# Designing a minibinder against methylated-DNA--protein-cysteine methyltransferase

The target is methylated-DNA--protein-cysteine methyltransferase from Marinococcus.

Target sequence: MEAWAASQVFDGIGEVTVVLYEGRVCMLHFGSVEENEDRIKLWLKKHIGASCELRADWHPVHNEVFRELEEYAADERTTFTVPLDMRGTPFQKKVWQALQSIPYGTTKSYAEIAAEADSPKAFRAVGMANNKNPVSIIVPCHRVIGKDGKMVGFGSGIHVKEALLALEKAQAVSR

Starting binder, the first reference: MPRYPDLRDPEVRARVRRESRDNQLGMIRTRVSKLRARIESTGGAEREAARAALARYLAINRDRLRELLAM

Folding the sequences together gives this model.
């Protein structure tokens, strides 16, 4: 069992690491492969198995994922077509599916996402699931507004969310 | 649906690396070409923004381009 991690830097977004398992995107995080190595290994052990080997090298699917990310960064793409392998609880998956309904350049509240996940009173749990999204950008956790406290630990999460919304808002205005 | 190459085979892996290199170089070339075209087709603040975007793109990709060309 092998997972493949590669990174690329995108204007306005910074460095992004993408992890592939069996040709599907299972993680997308900000930073280099080296910066994310411990997080990736822990995630693979939990969700795939302790025998899963991490290779810091390109898989053919990275070409497609990074092309789509470059188009997104250049205001040429608003939706993604790359295949995903989202690992989590049934509730987390309902939340992440609801996130994918938020159109580019728009936002939804935690209450709206909770309703779409068939748990209309579960605002706090939706926020927790949103923060545990393993595939940032492509599954648009940055498009949910109302609370940003769970991303405060190092500050970089709040600033990233703001940068992604600003990028998307600038393109929406120019249309 | 296309099957993925068997990356356990060293010869296949070497071929995939060369194809990835060529694809990445092509993507850089395409992006630079698009930014240059935008500079040529615009003026004023839009042209200056396109020039700045090209400069940032080249700076961001300098080390990566050097590595790809050395492969």
């Amino acid at each position: 069992m092998e997972a493949w991690a590669a990174s690329q830097v995108f204007d306005g977004i910074g460095e992004v690491t993408v992890v592939l398992y069996e040709g599907r995107v299972c993680m997308l995080h900000f930073g280099s492969v080296e910066e994310n190595e411990d997080r990736i290994k822990l995630w693979l052990k939990k969700h795939i198995g302790a025998s899963c080997e991490l290779r810091a090298d390109w898989h053919p699917v990275h070409n497609e994922v990074f092309r789509e990310l470059e188009e997104y960064a250049a205001d040429e793409r608003t939706t993604f077509t790359v295949p995903l392998d989202m690992r989590g609880t049934p509730f987390q998956k309902k939340v992440w599916q609801a996130l994918q309904s938020i159109p580019y350049g728009t936002t939804k509240s935690y209450a709206e996402i909770a309703a779409e996940a068939d748990s209309p009173k579960a605002f706090r749990a939706v926020g927790m699931a949103n923060n545990k999204n393993p595939v940032s950008i492509i599954v648009p956790c940055h498009r949910v507004i109302g609370k940003d406290g769970k991303m405060v630990g190092f500050g970089s999460g709040i600033h990233v969310k703001e940068a992604l919304l600003a990028l998307e808002k600038a393109q929406a205005v120019s249309r | 649906m296309p099957r993925y190459p068997d990356l356990r085979d060293p010869e296949v892996r070497a071929r995939v690396r060369r194809e990835s290199r060529d694809n990445q170089l092509g993507m850089i070339r395409t992006r630079v070409s698009k930014l240059r075209a935008r500079i040529e087709s615009t003026g004023g603040a839009e042209r200056e923004a396109a020039r700045a975007a090209l400069a940032r793109y080249l700076a961001i990709n300098r080390d990566r381009l050097r590595e790809l060309l050395a492969m």

All structures and outcomes here are computed predictions, not laboratory measurements.

1. Problem: What happens when R31Q replaces an arginine in the binder's first helix with a neutral amide? Solution: The mutant is a far poorer predicted binder, so the reference stays. Arg31 forms salt bridges with the target's Glu70 and Glu76, whereas the glutamine mutant cannot be placed reliably on the target. Glutamine is shorter and uncharged, which suggests that this acidic patch needs a long, positive partner.

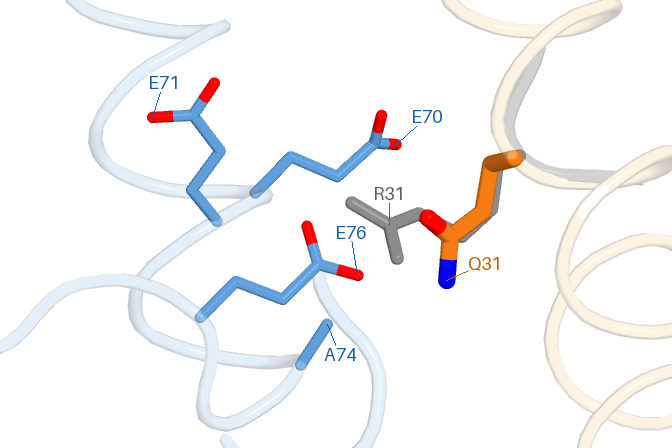
R31Q laid onto the reference pose near target Glu70, Glu71, Ala74 and Glu76, with the old side chain gray, the new one orange and target residues blue. Here and below, any dashes link polar atoms that lie close in one sampled model; a bond that most other predictions lack is treated as absent in the text.

2. Problem: How does L7F, which puts an aromatic ring in the binder's opening loop, compare with the reference? Solution: The predicted effect is negative, and the edit is dropped. Leu7 rests against the target's Trp4 and His59, but with phenylalanine the binding arrangement becomes uncertain. Both side chains are hydrophobic, so the difficulty may be fitting a larger, rigid ring.

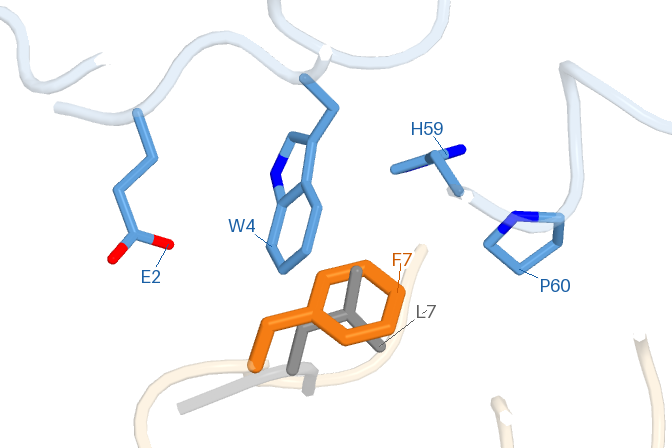
L7F beside target Glu2, Trp4, His59 and Pro60.

3. Problem: What follows from R8N, which puts a short amide in the same loop? Solution: This mutant is a far better predicted binder and becomes the reference. Binder Arg8 has no lasting partner, while Asn8 hydrogen-bonds to the target's Glu2 and Arg55. An amide can both donate and accept hydrogen bonds, which probably suits this mixed-charge site. Elsewhere, binder Arg13, Ser20 and Ile60 gain packing against target Trp4, Trp58 and Phe10, respectively, although Ser20 loses its hydrogen bond to target Asn63.

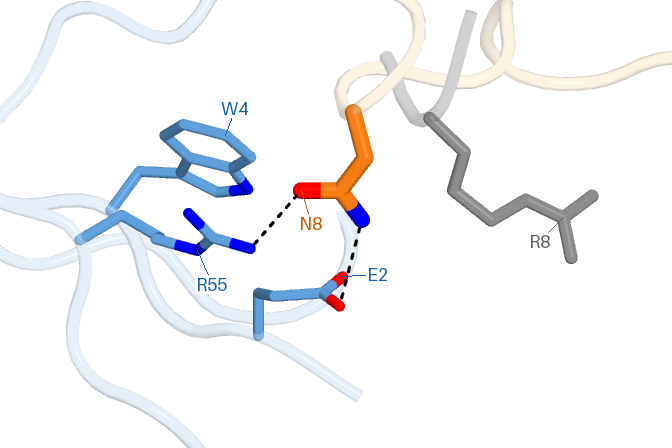
R8N beside target Glu2, Trp4 and Arg55.

4. Problem: How does the binder respond to K34N, an exchange of lysine for asparagine in its first helix? Solution: It is expected to be a much weaker binder, and lysine stays. Lys34 makes a salt bridge with the target's Glu76; with asparagine, no dependable model of the complex emerges. The short, neutral side chain probably lacks both the reach and the charge to hold this glutamate.

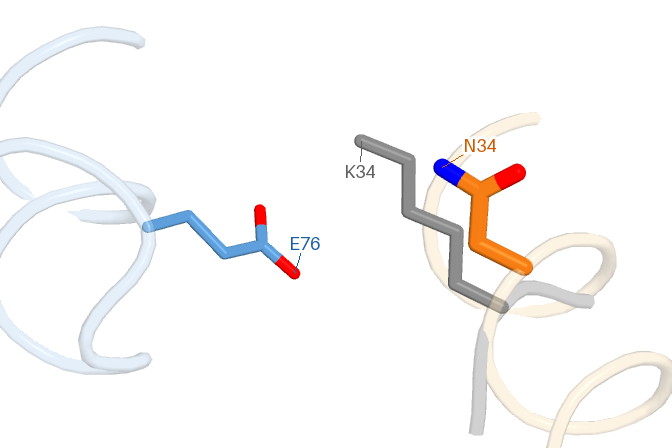
K34N beside target Glu76.

5. Problem: What does M27K do by adding a positive charge to the binder's first helix? Solution: The predicted effect is strongly negative, so the reference is unchanged. Met27 lies against the target's Arg67, while the lysine mutant has no trustworthy placement. Methionine can pack along an arginine without an electrostatic penalty, whereas lysine may be repelled by it.

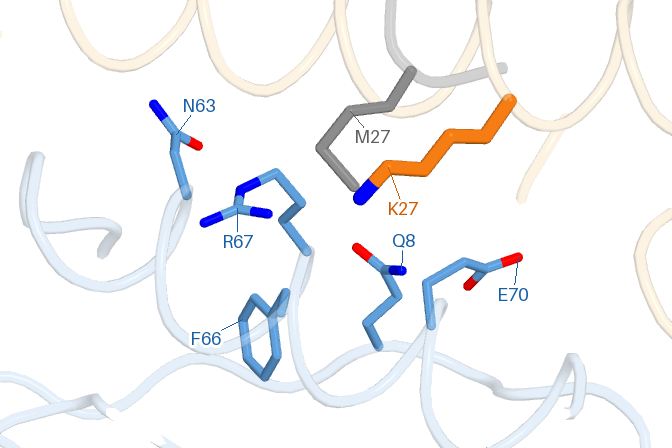
M27K among target Gln8, Asn63, Phe66, Arg67 and Glu70.

6. Problem: What about M27L, which puts a branched hydrophobic side chain at that position? Solution: The mutant is a much poorer predicted binder and is set aside. Leu27 still touches the target's Arg67, but binder Ser20 loses its packing against target Trp58. Hydrophobicity alone appears insufficient here. Methionine's slender, flexible chain may let the helix settle in a way that leucine does not.

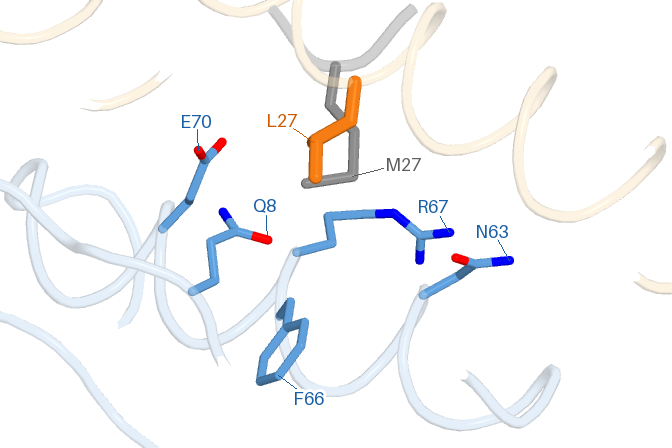
M27L among target Gln8, Asn63, Phe66, Arg67 and Glu70.

7. Problem: How does I60L, which moves a side-chain branch in the binder's second helix, fare? Solution: A much weaker binder is expected, so isoleucine is retained. Ile60 sits against the target's Val9, Phe10 and Asp11, while Leu60 keeps only Val9 and Asp11. Binder Arg56 also stops packing against Asp11, although binder Ser20 regains its hydrogen bond to target Asn63. Since leucine and isoleucine are the same size, shape is the likely cause.

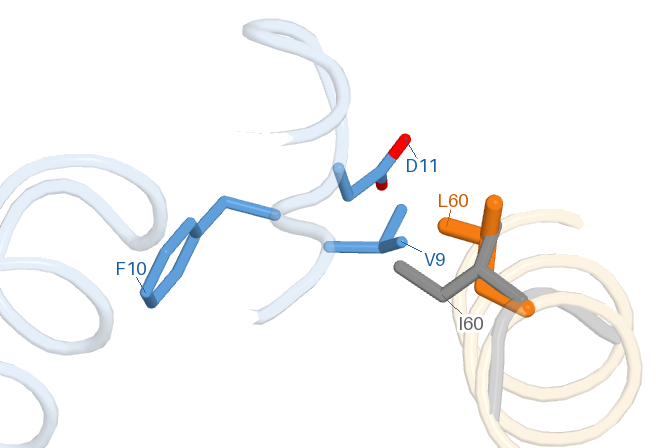
I60L beside target Val9, Phe10 and Asp11.

8. Problem: What happens when N23F replaces a small amide in the binder's first helix with an aromatic ring? Solution: The predicted effect is positive, and the reference now carries R8N+N23F. Asn23 packs against the target's Asn63; Phe23 keeps that contact and also reaches target Arg67. A broad ring can cover more surface and interact favorably with arginine's positive charge, and either could explain the gain.

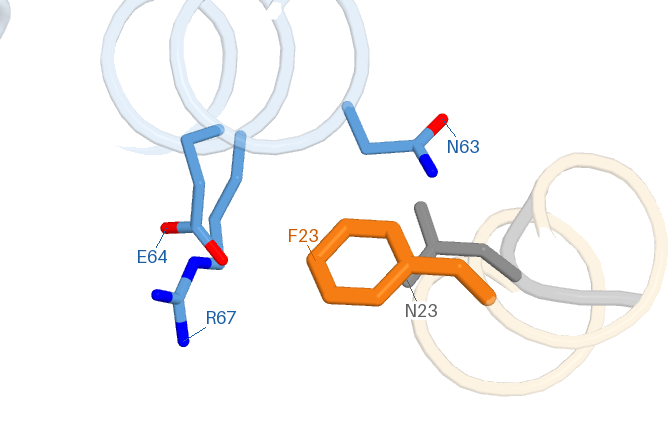
N23F beside target Asn63, Glu64 and Arg67.

9. Problem: How does S20W, a change from serine to tryptophan in the binder's first helix, compare? Solution: It gives a far poorer predicted binder and is not kept. In the current reference, Ser20 touches the target's Trp58 and hydrogen-bonds to its Asn63, and Trp20 does the same. However, binder Gln24 trades its packing against Trp58 for a hydrogen bond to Asn63, and binder Arg64 loses its hydrogen bond to target Gln8. The extra bulk seems to disturb other parts of the interface.

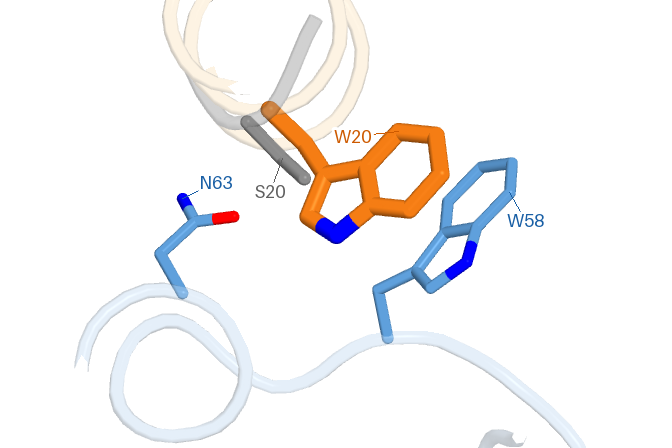
S20W beside target Trp58 and Asn63.

10. Problem: What is the effect of M27Y, which gives binder position 27 an aromatic side chain? Solution: The mutant is expected to be a far weaker binder, and methionine remains. Tyr27 keeps the contact with target Arg67 and adds one with target Glu70. Farther away, binder Leu7 leaves target Pro60, and binder Arg13 loses the hydrogen bond it makes in the reference to the backbone of target Trp58. As with leucine, a different shape here may shift how the binder sits.

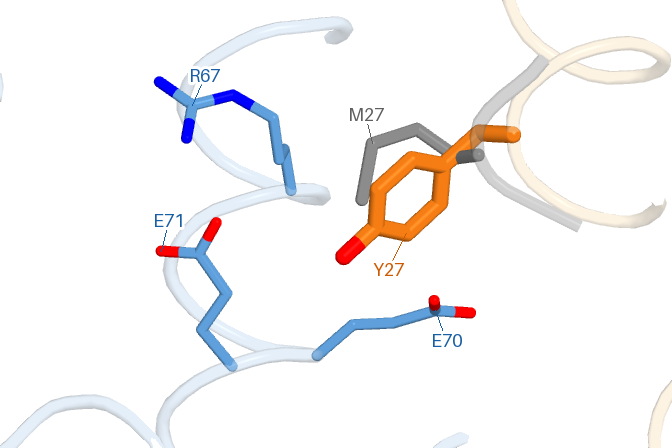
M27Y beside target Arg67, Glu70 and Glu71.

11. Problem: What comes of S20E, which brings a negative charge to the binder's first helix? Solution: The predicted effect is large and negative, so serine stays. Glu20 still meets the target's Trp58 but lacks serine's hydrogen bond to target Asn63. Binder Arg13 also loses its hold on target Trp4 and the Trp58 backbone. Together with the tryptophan result, this suggests that the site has room only for a small side chain.

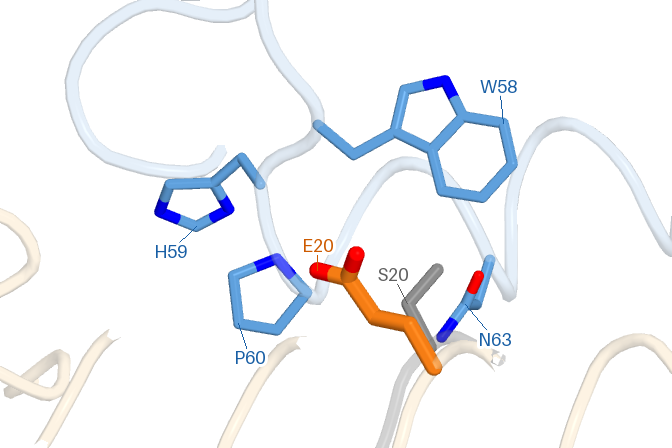
S20E among target Trp58, His59, Pro60 and Asn63.

12. Problem: How does R31V, which places a short hydrophobic side chain in the binder's first helix, perform? Solution: This is a much poorer predicted binder, and the reference stands. Arg31 at this stage forms a salt bridge with the target's Glu76, whereas the valine mutant's position on the target is unresolved. Polar glutamine and nonpolar valine both fare badly, pointing to arginine's charge and reach as the likely requirement.

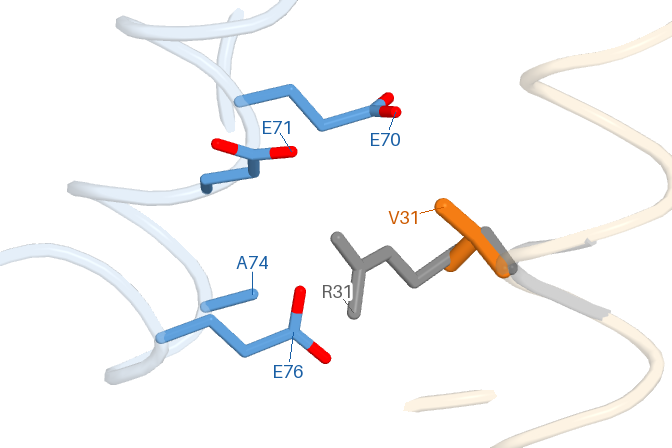
R31V laid onto the reference pose near target Glu70, Glu71, Ala74 and Glu76.

13. Problem: What happens when N8H exchanges the amide in the binder's opening loop for an imidazole ring? Solution: A weaker binder is expected, so asparagine is kept. Asn8 hydrogen-bonds to the target's Glu2 in the reference, but His8 only grazes it. Histidine and the original arginine can both donate hydrogen bonds, so asparagine's advantage probably lies in its length and geometry.

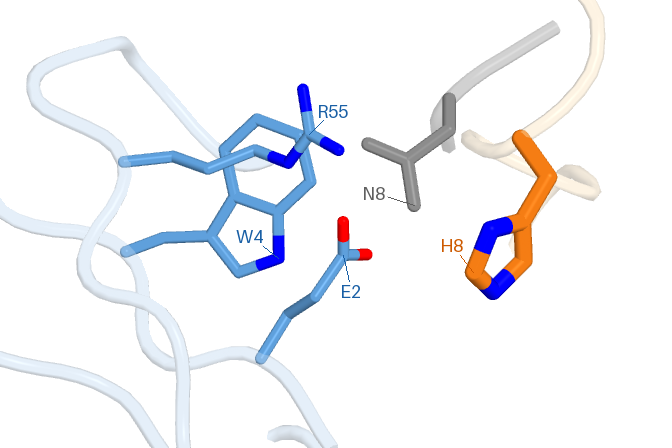
N8H beside target Glu2, Trp4 and Arg55.

14. Problem: How does R17L, from arginine to leucine in the binder's first helix, affect the design? Solution: The predicted effect is negative, and the edit is discarded. Arg17 forms a salt bridge with the target's Asp57, which Leu17 scarcely reaches. Binder Arg13 also loses its packing against target Trp4 and its hydrogen bond to the backbone of target Trp58. The salt bridge may therefore help position the neighboring turn of the helix.

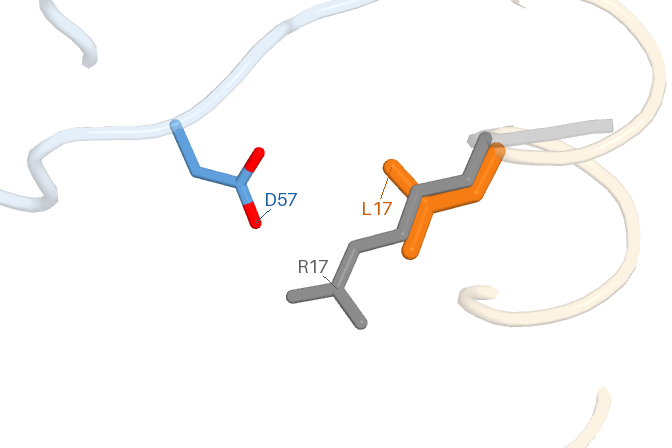
R17L beside target Asp57.

15. Problem: What does Y4W do by enlarging an aromatic side chain in the binder's opening loop? Solution: The predicted effect is about neutral, and the reference keeps tyrosine. Tyr4 lies against the target's Gly23, His59, Pro60 and Val61, and the new tryptophan retains all but Gly23. Either ring seems able to cover this surface, with no evident benefit from the larger one.

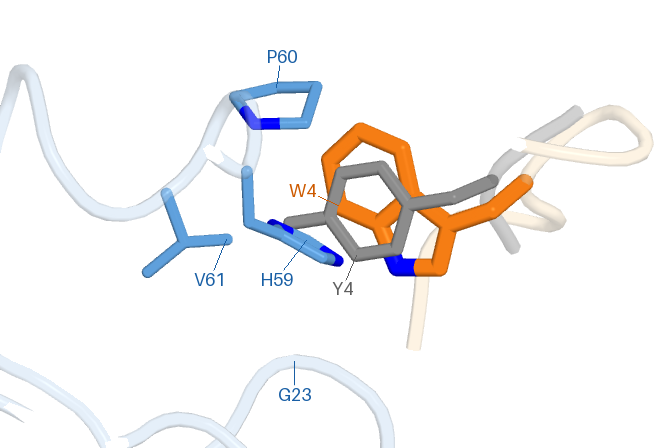
Y4W beside target Gly23, His59, Pro60 and Val61.

16. Problem: What results from R13E, a charge reversal in the binder's first helix? Solution: The mutant is a poorer predicted binder and is not adopted. Arg13 packs against the target's Trp4 and Asp57, forms a salt bridge with Asp57 and hydrogen-bonds to the Trp58 backbone. Glu13 holds no persistent contact, plausibly because Asp57 repels it. Binder Leu7 also leaves target His59 and Pro60, and binder Asn8 loses its hydrogen bond to target Glu2. Binder Tyr4 gains packing against target Glu22 and hydrogen bonds to the Glu22 and Gly23 backbone, apparently too little to compensate.

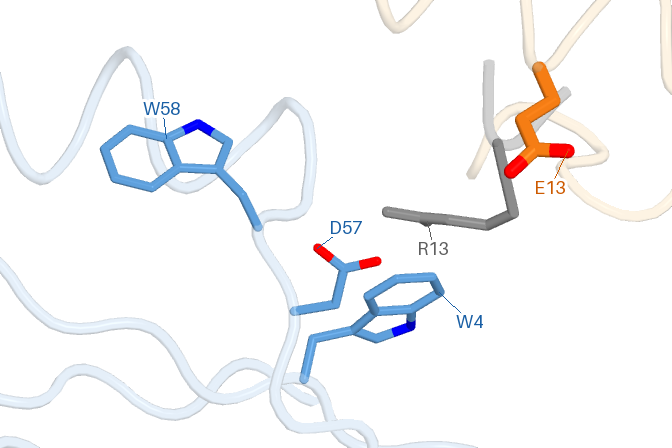
R13E beside target Trp4, Asp57 and Trp58.

The best design overall carries R8N+N23F. It is a far better predicted binder than the starting design, and its interface is modelled with confidence.

Final sequence: MPRYPDLNDPEVRARVRRESRDFQLGMIRTRVSKLRARIESTGGAEREAARAALARYLAINRDRLRELLAM

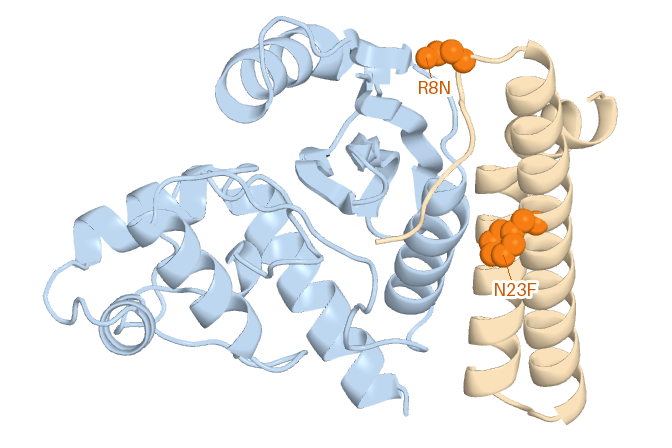
The whole final complex, with the target pale blue, the binder pale orange and the side chains changed by R8N+N23F as orange spheres.

Against this target, the predictions favor long, positive binder side chains facing the acidic patches: Arg31 and Lys34 at target Glu76, and Arg13 and Arg17 at target Asp57. In the binder's opening loop, they favor asparagine at position 8 for hydrogen bonding to target Glu2, leucine over phenylalanine at position 7, and either tyrosine or tryptophan at position 4.

Elsewhere, the predictions appear to reward shape. They favor an aromatic Phe23 and a flexible, uncharged Met27 against target Arg67, a small Ser20 beside target Trp58 and Asn63, and Ile60 against target Val9 and Asp11. Binder Gln24, Arg56, Tyr57 and Arg64 also make modelled contacts, but no mutant tests them. The edits to avoid most, by these predictions, are those that remove the charge at binder position 31 or 34, enlarge Ser20, or replace Met27 or Ile60, even with a residue as similar as leucine.